# Substitutions in a minibinder against a DUF4304 domain-containing protein

The target was a DUF4304 domain-containing protein from Eubacteriales.

Target sequence: MENIFKDIMESVYAELKPLGYKKDGQNFRLFQEDGLCKIINFQRDRWNTKESIAFTMNTGIYFEKDVSIQNKKFKEYECLIRNRLLSDKWWHIDADADCDAVKEDVVGSLDLVQEYFNEFKSREETIKRILNNEAQQYSDTIVMKYDTAKMLADMGYEREVYDRIKDTDPKYKFLFELAEELRSRV

Starting binder sequence: MKVTILIVDEGTDEVRISSPELDLTNGTVVPVRVPANDPQAVLDAVDRTEAAVLAADPTTEVEIDFKRV

Computed backbone of the complex, before any changes:
């Protein structure tokens, strides 16, 4: 099954390479000159065997900390906007699977990813969408709210961040403390 | 009683849910780990932990904190 999985990843790369993506195993990264980066990550189930592989697709929008320095190895879990675009979709390959049908389905899903990524055209536009609460649903998680808030504040959007987090339930200590810090600056 | 539920990011593909005031293990059970790239799983694990704390003692003051190591 490992060779079949690798063949699927090569077929994915055949579609993504003309678009400028770089392949790193099961990670496919696109680096824009303005420091907005995109990743397609194929995540394997932790309980896979040599005879049975299940995997899903994750997407991420990554913001370079310094736009002049490319992080060539950024991980999907380091992205501020993370989305499992197909929700509960897991592909399965085993001895009984129609592996050509699975490959076709995986590759076919890339059109949806490109349509999704087209919503994030530039670093600046994406920041404005986040500030207007128009970003992907996963940006609103507790963990991603902190990372998003901290990054935007460091980029000079302290007032906008404060206004978004000032009414957060105080039990979320990390956000409450950030709001207190920002209150003295706005 | 005050209980802190920690979301611990160790720079891997998982986050760990822990609490210094609670033993989240039960015998040989390890701390709760959830995929970092599944935000709903992280929130669900935190919510389940908070619910268990409040079920044991509804007067508990629950705090949720984040730690990157």
């Amino acid at each position: 099954m490992e060779n079949i999985f690798k063949d699927i990843m090569e077929s994915v790369y055949a579609e993504l390479k003309p678009l400028g993506y770089k392949k790193d195993g099961q990670n496919f990264r696109l680096f824009q000159e303005d420091g907005l980066c995109k990743i397609i990550n194929f995540q394997r189930d932790r309980w896979n065997t040599k005879e049975s592989i299940a995997f899903t697709m994750n997407t991420g929008i990554y913001f370079e900390k310094d736009v002049s320095i490319q992080n060539k190895k950024f991980k999907e879990y380091e992205c501020l906007i993370r989305n499992r675009l197909l929700s509960d979709k897991w592909w399965h390959i085993d001895a009984d699977a129609d592996c050509d049908a699975v490959k076709e389905d995986v590759v076919g899903s890339l059109d949806l990813v490109q349509e999704y990524f087209n919503e994030f055209k530039s670093r600046e536009e994406t920041i404005k969408r986040i500030l207007n609460n128009e970003a992907q649903q996963y940006s609103d998680t507790i963990v991603m709210k902190y990372d998003t808030a901290k990054m935007l504040a460091d980029m000079g959007y302290e007032r906008e961040v404060y206004d978004r987090i000032k009414d957060t339930d105080p039990k979320y200590k990390f956000l409450f403390e950030l709001a207190e810090e920002l209150r003295s600056r706005v | 009683m005050k209980v802190t539920i920690l979301i611990v990011d160790e720079g891997t593909d998982e986050v760990r849910i822990s609490s210094p005031e609670l033993d989240l293990t039960n015998g040989t059970v390890v701390p709760v780990r959830v995929p970092a790239n599944d935000p709903q799983a992280v929130l669900d694990a935190v919510d389940r932990t908070e619910a268990a704390v409040l079920a044991a003692d509804p007067t508990t003051e629950v705090e949720i904190d984040f730690k990157r190591v």

All structures and binding effects described here were computed, not measured.

## L43P + E50D + V62A

In the binder's helix, L43 packed against target I142 and E50 formed a salt bridge with target K171, which binder V62 only grazed. With these substitutions, binding was predicted to be far poorer than for the starting design, which remained the reference. No reliable pose emerged. Proline may have distorted the helix, and the shorter aspartate may have fallen short of K171.

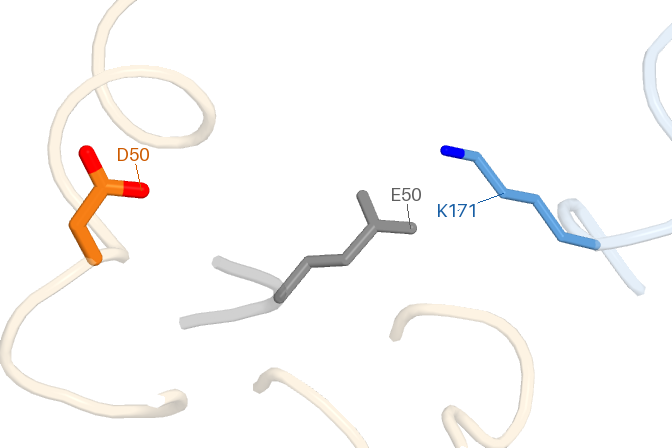
E50D is shown near target K171, with the mutant laid onto the earlier pose, the old side chain gray, the new one orange and target residues blue. These views use one predicted model apiece and draw its polar contacts as dashes; the text follows the consensus of the predictions, so the two can differ.

## T12Y + D65S + F66M

Binder T12 lightly touched target Y77. In the binder's fourth strand, D65 lay against target K173, and F66 against target V143, Y146 and F174. The mutant was expected to bind more weakly than the reference and was dropped. Its placement was uncertain, perhaps because flexible methionine replaced a ring suited to that hydrophobic patch, or because serine removed a charge beside K173.

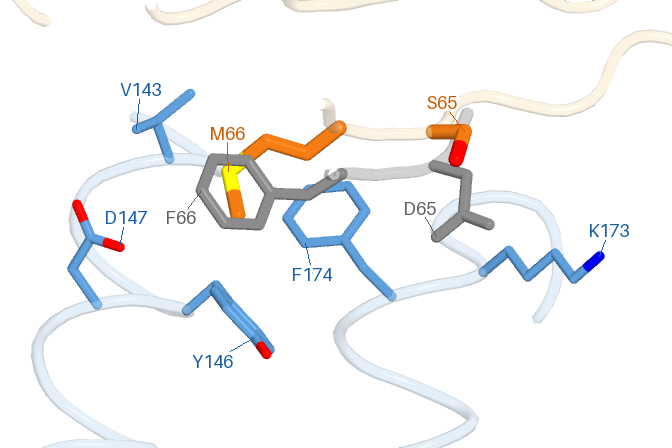
F66M and D65S are shown with target V143, Y146, D147, K173 and F174.

## E14D + E63T + I64L

Binder E14 and E63 formed salt bridges with target R46 and K173, respectively. Binder I64 made backbone hydrogen bonds with target K171 and K173 and packed against K171 and Y172. Predicted binding deteriorated, and the reference was retained. The complex could not be modelled reliably. Shortening or removing the acids could have cost salt bridges, and leucine favors a strand less than β-branched isoleucine does.

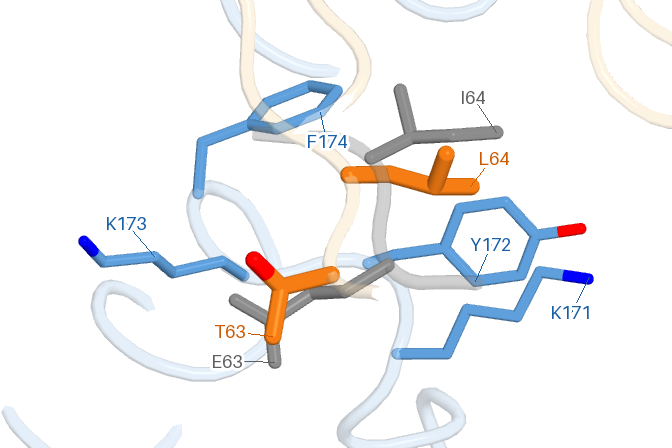
I64L and E63T are shown with target K171, Y172, K173 and F174.

## N37W

N37, in the loop before the binder's helix, formed a hydrogen bond with target Q43. When it became tryptophan, binding was predicted to be better, and this mutant became the reference. W37 packed against target R84 in place of the Q43 bond. The broad indole ring probably buried more surface than the small amide, and such rings pack well against arginine.

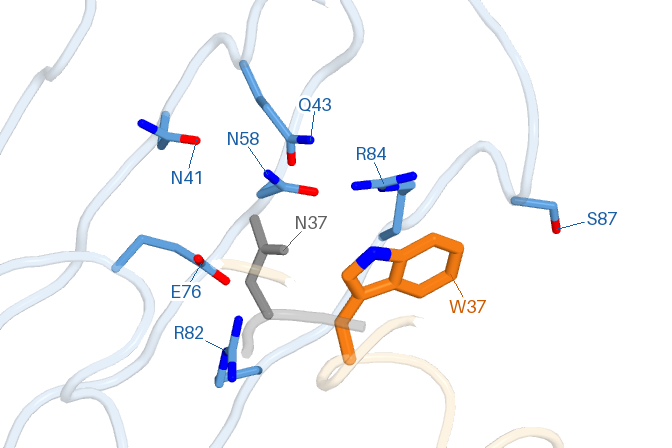
N37W is shown with target N41, Q43, N58, E76, R82, R84 and S87.

## L6T + V42L + L43M

Binder L6 and V42 had no persistent target contacts, while L43 rested on target I142. This mutant was expected to bind far more strongly than the reference and replaced it.

M43 reached target T141 as well as I142, L42 grazed target V143, and T6 made no lasting contact. Binder W37 moved from target R84 to Q43 and Y77, binder A36 also packed on Y77, and binder D13 lost a hydrogen bond to Q43. The longer helix side chains may have seated the binder better, although no substitution could be credited individually.

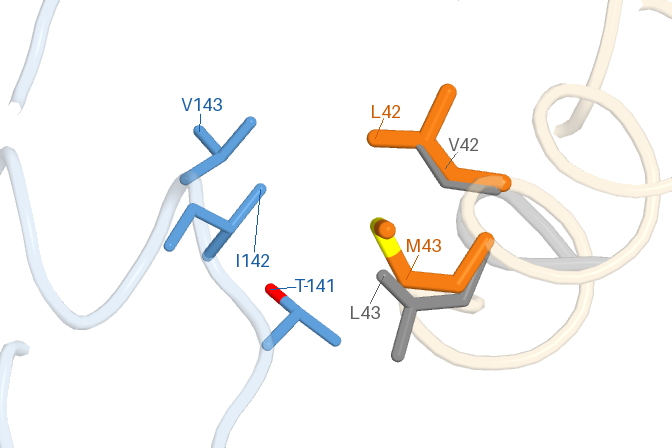
L43M and V42L are shown with target T141, I142 and V143, with the old binder laid onto the new pose.

## P39A + Q40Y + D65Y

Binder P39 packed against target R82, T141 and M144, and Q40 brushed target S139. Binder D65 formed a salt bridge with target K173. Modelled binding deteriorated sharply, so the reference stood. No dependable pose was found. Alanine offered less packing surface and rigidity than proline, and Y65 could not form the salt bridge; either could have contributed.

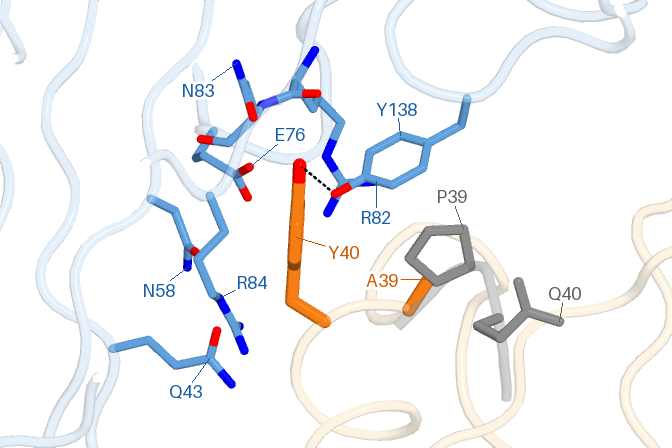
P39A and Q40Y are shown with target Q43, N58, E76, R82, N83, R84 and Y138.

## P35F + M43D + E63D

Binder P35 just reached target R46, M43 packed against target T141 and I142, and E63 paired with target K173. With these changes, binding was predicted to be much poorer, and they were discarded.

The pose shifted. F35 had no stable contact, D43 only grazed I142, and D63 skimmed target K171 and K173 without a salt bridge. Binder A36 and W37 left target Y77, and W37 lost a backbone hydrogen bond to target R82. The aspartates were probably too short, and D43 too polar for its site.

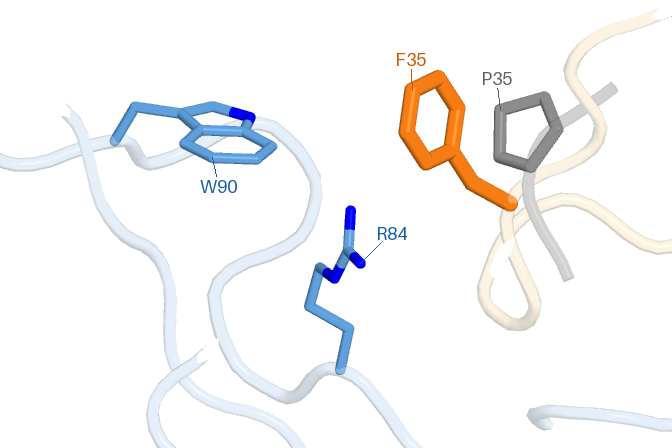
P35F is shown with target R84 and W90, with the old binder laid onto the new pose.

## A36I + V62T + F66L

Binder A36 packed against target Y77, V62 grazed target K171, and F66 covered target V143, Y146 and F174. The mutant was expected to bind far more weakly than the reference and was not kept. Its pose was unresolved. Isoleucine may have crowded Y77, and leucine, like methionine earlier, may have matched the hydrophobic patch less well than phenylalanine.

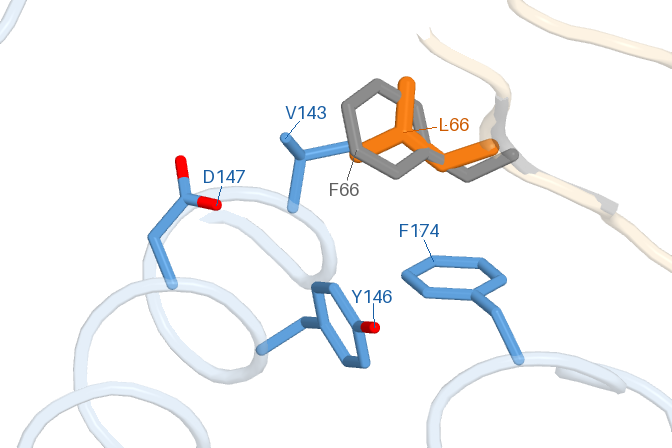
F66L is shown with target V143, Y146, D147 and F174, with the mutant laid onto the earlier pose.

## I7M + F66L + R68I

Binder I7 made marginal contact with target V143, part of the patch under binder F66, and R68 formed a salt bridge with target D147. Predicted binding fell steeply, leaving the reference in place. No credible pose was obtained. Losing the aromatic ring and the nearby positive charge together plausibly loosened this end of the strand.

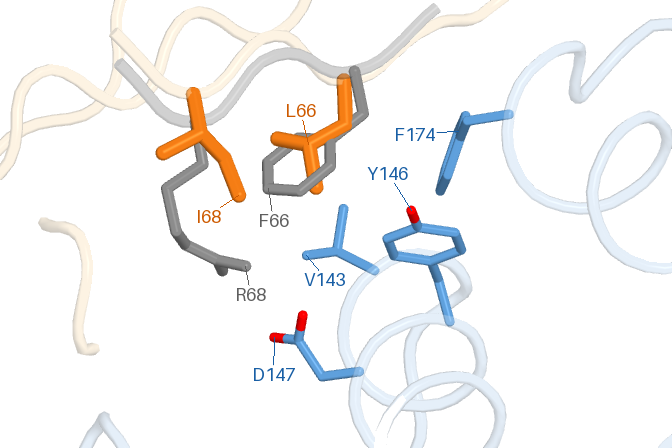
F66L and R68I are shown with target V143, Y146, D147 and F174, with the mutant laid onto the earlier pose.

## P39L + E63M + I64L

Binder P39 sat against target R82, T141 and M144, while binder E63 and I64 ran along target K171 to K173. When all were replaced, binding was predicted to be far poorer, and the reference was kept. The binder could not be placed with confidence. Methionine could not form a salt bridge, and the leucines may have fitted less well than the more constrained proline and isoleucine.

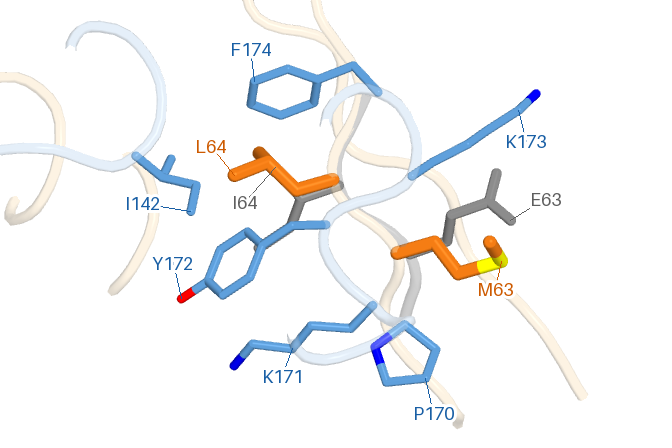
I64L and E63M are shown with target I142, P170, K171, Y172, K173 and F174, with the mutant laid onto the earlier pose.

## Q40I + V62I + D65E

Binder Q40 and V62 lightly touched target S139 and K171, respectively, and D65 paired with target K173. The mutant was expected to bind more weakly than the reference and was set aside. E65 kept the salt bridge and I62 the light contact, but I40 had no lasting partner and binder P39 lost target M144. A small displacement of the helix was possible, though the contacts explained little.

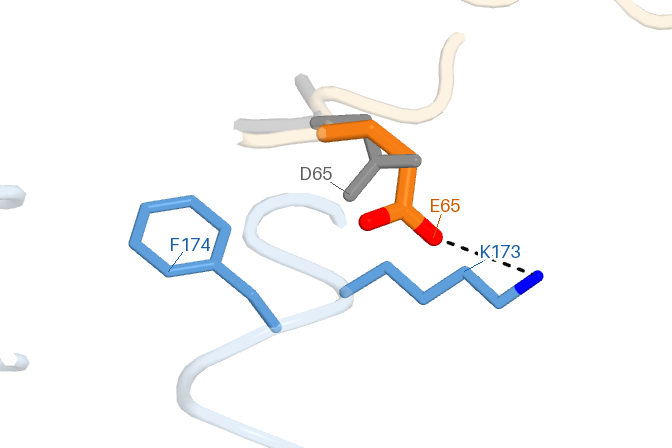
D65E is shown with target K173 and F174.

## M43K

Binder M43 packed against target T141 and I142. Predicted binding deteriorated after its replacement by lysine, so methionine was retained. K43 made no persistent contact, and binder P39 lost target M144, although binder L42 gained T141. Because lysine is similar in length to methionine, its charge was the likely problem, consistent with the earlier mutant carrying aspartate here.

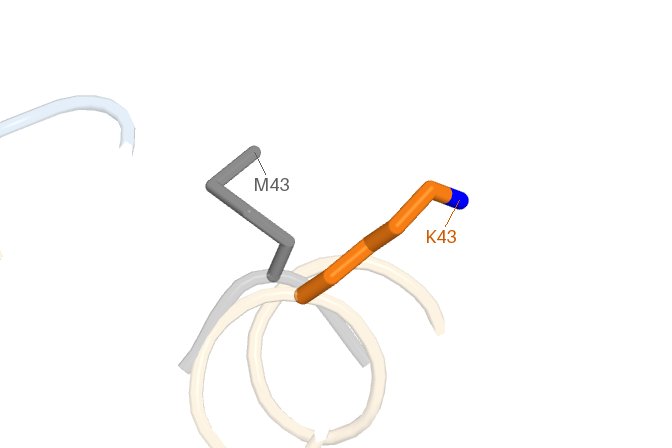
M43K is shown with the old binder laid onto the new pose and no target residue close enough to be drawn.

## P39E

Binder P39, at the start of the helix, packed against target R82, T141 and M144. With glutamate here, binding was predicted to be far poorer, and proline was kept.

E39 touched T141 and hydrogen-bonded to the backbone of target I142, but the pose shifted. Binder A36 and W37 lost target Y77, and W37 also lost Q43. New contacts of binder D13 with Q43 and binder M43 with target Y172 apparently did not compensate. Together with the alanine and leucine mutants, this suggested that proline's compact, rigid ring positioned the adjoining loop.

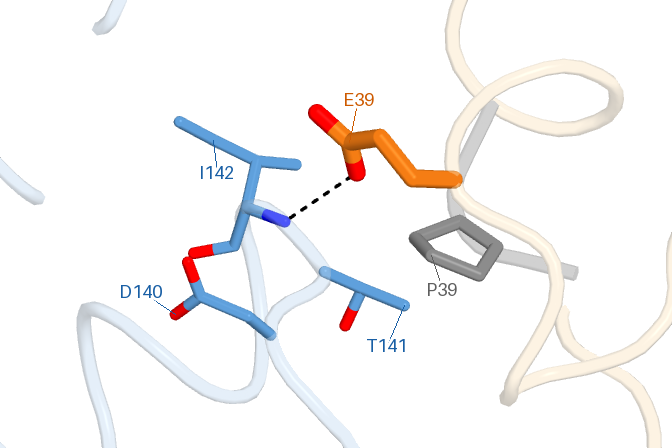
P39E is shown with target D140, T141 and I142, with the old binder laid onto the new pose.

## A36P + E50M + V62A

Binder A36 lay against target Y77, while E50 formed a salt bridge with target K171 and V62 grazed the same lysine. The mutant was expected to bind much more weakly than the reference and was rejected. No well-defined pose emerged. Methionine removed the charge facing K171, and proline may have reshaped the loop at Y77.

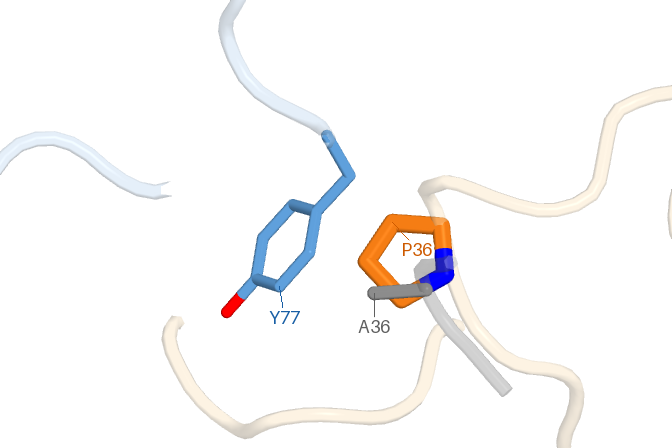
A36P is shown with target Y77, with the mutant laid onto the earlier pose.

## L42I + E63L + R68Q

Binder L42 brushed target V143, and binder E63 and R68 formed salt bridges with target K173 and D147, respectively. Modelled binding deteriorated greatly, and the reference was unchanged. The pose was indeterminate. Neutralizing charged partners at both ends of the strand was a plausible cause.

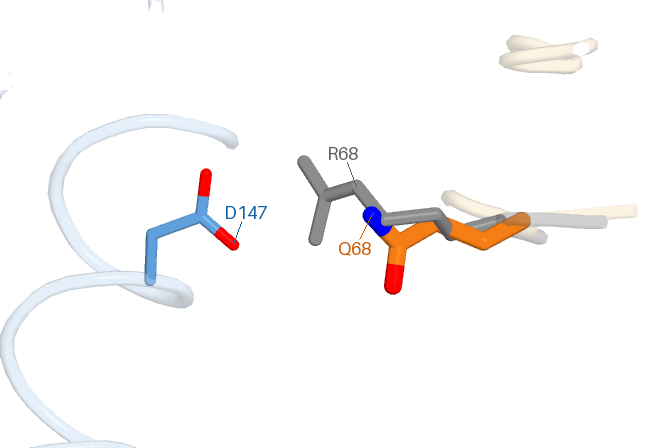
R68Q is shown with target D147, with the mutant laid onto the earlier pose.

## A36L + I64F + D65W

Binder A36 contacted target Y77, I64 paired with the target backbone at K171 and K173, and D65 formed a salt bridge with K173. With these larger residues, binding was predicted to be far poorer, and none was carried forward. No trustworthy pose was found. Added bulk may have obstructed the loop or the backbone pairing, and tryptophan also removed a charge.

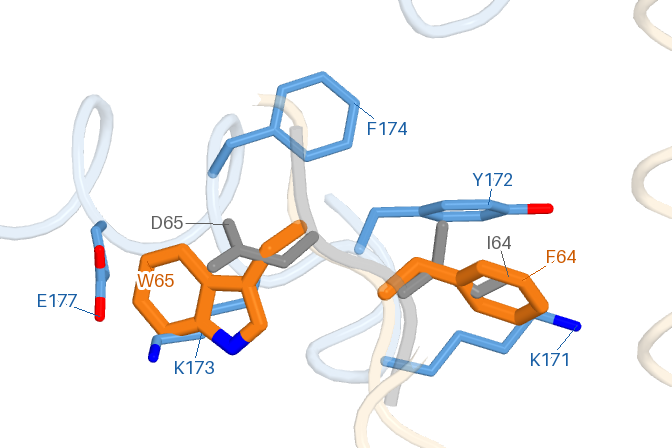
I64F and D65W are shown with target K171, Y172, K173, F174 and E177, with the mutant laid onto the earlier pose.

## E10F + V15D + R16G

Binder E10, V15 and R16, all in a loop, had no persistent target contacts. The mutant was expected to bind more strongly than the reference and took its place.

Of the new residues, only G16 touched the target, lightly at Y77. Binder T12 now packed on Y77 while W37 left it, and binder A36 and W37 gained backbone hydrogen bonds to target R82 and Y138, respectively. The benefit therefore seemed indirect, possibly from a reshaped loop, and could not be assigned to one substitution.

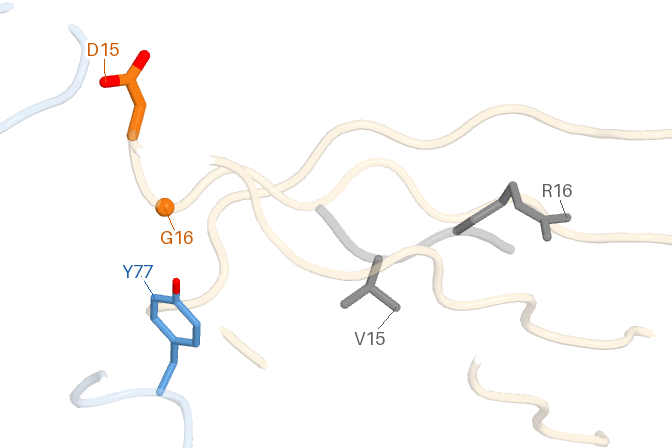
R16G and V15D are shown with target Y77, with the old binder laid onto the new pose.

## D13Q + I17M + R68K

Binder D13 and I17 grazed target Y77 and R46, respectively, and R68 paired with target D147. Predicted binding deteriorated, and the reference was retained. K68 preserved the salt bridge and M17 packed on R46, but Q13 had no stable contact and binder A36 lost its backbone hydrogen bond to target R82. That loss may have outweighed the added packing.

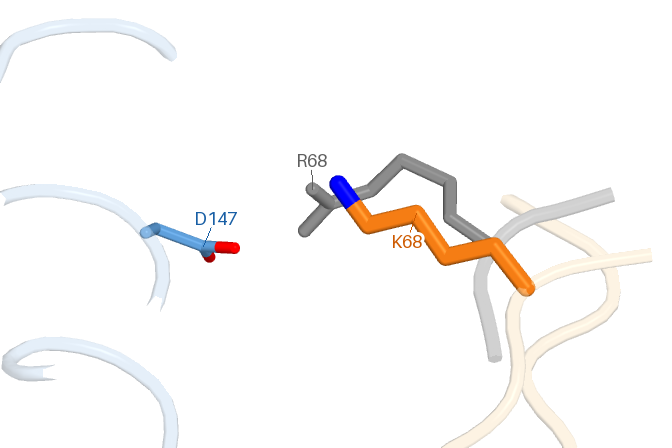
R68K is shown with target D147.

## Final design and target preferences

The best design carried L6T + E10F + V15D + R16G + N37W + V42L + L43M. Its interface was modelled with confidence, and its predicted binding was far stronger than that of the starting design.

Final binder sequence: MKVTITIVDFGTDEDGISSPELDLTNGTVVPVRVPAWDPQALMDAVDRTEAAVLAADPTTEVEIDFKRV

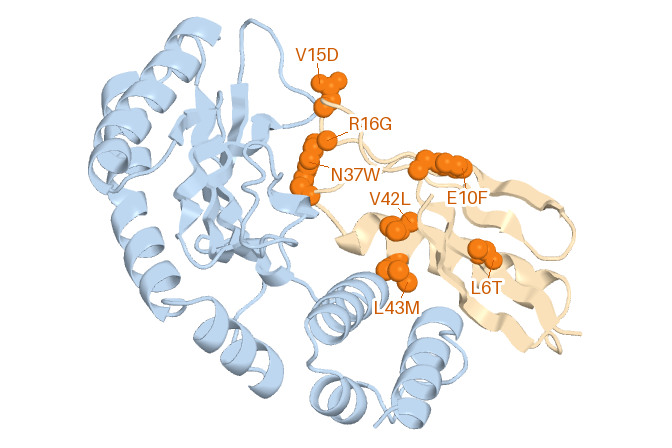
The whole final complex is shown with the target pale blue, the binder pale orange and side chains differing from the start as orange spheres.

The predictions favored a binder strand paired with the target backbone at K171 and K173, with isoleucine at 64 and phenylalanine at 66 against target V143, Y146 and F174. They also favored acids at binder 50, 63 and 65 facing target K171 and K173, and arginine at 68 facing target D147. These preferences rested on combined substitutions, so individual contributions remained uncertain.

In the binder's loops, the predictions favored T12 and a small residue at 36 against target Y77, and tryptophan at 37, which ended against target Q43 and R46. In the helix, they favored proline at 39 against target Y138 and M144, and a nonpolar side chain such as methionine at 43 against target T141 and I142. They argued against replacing binder P39, placing a charge at 43, crowding 36 or 64, removing the ring at 66, or neutralizing the residues that formed salt bridges.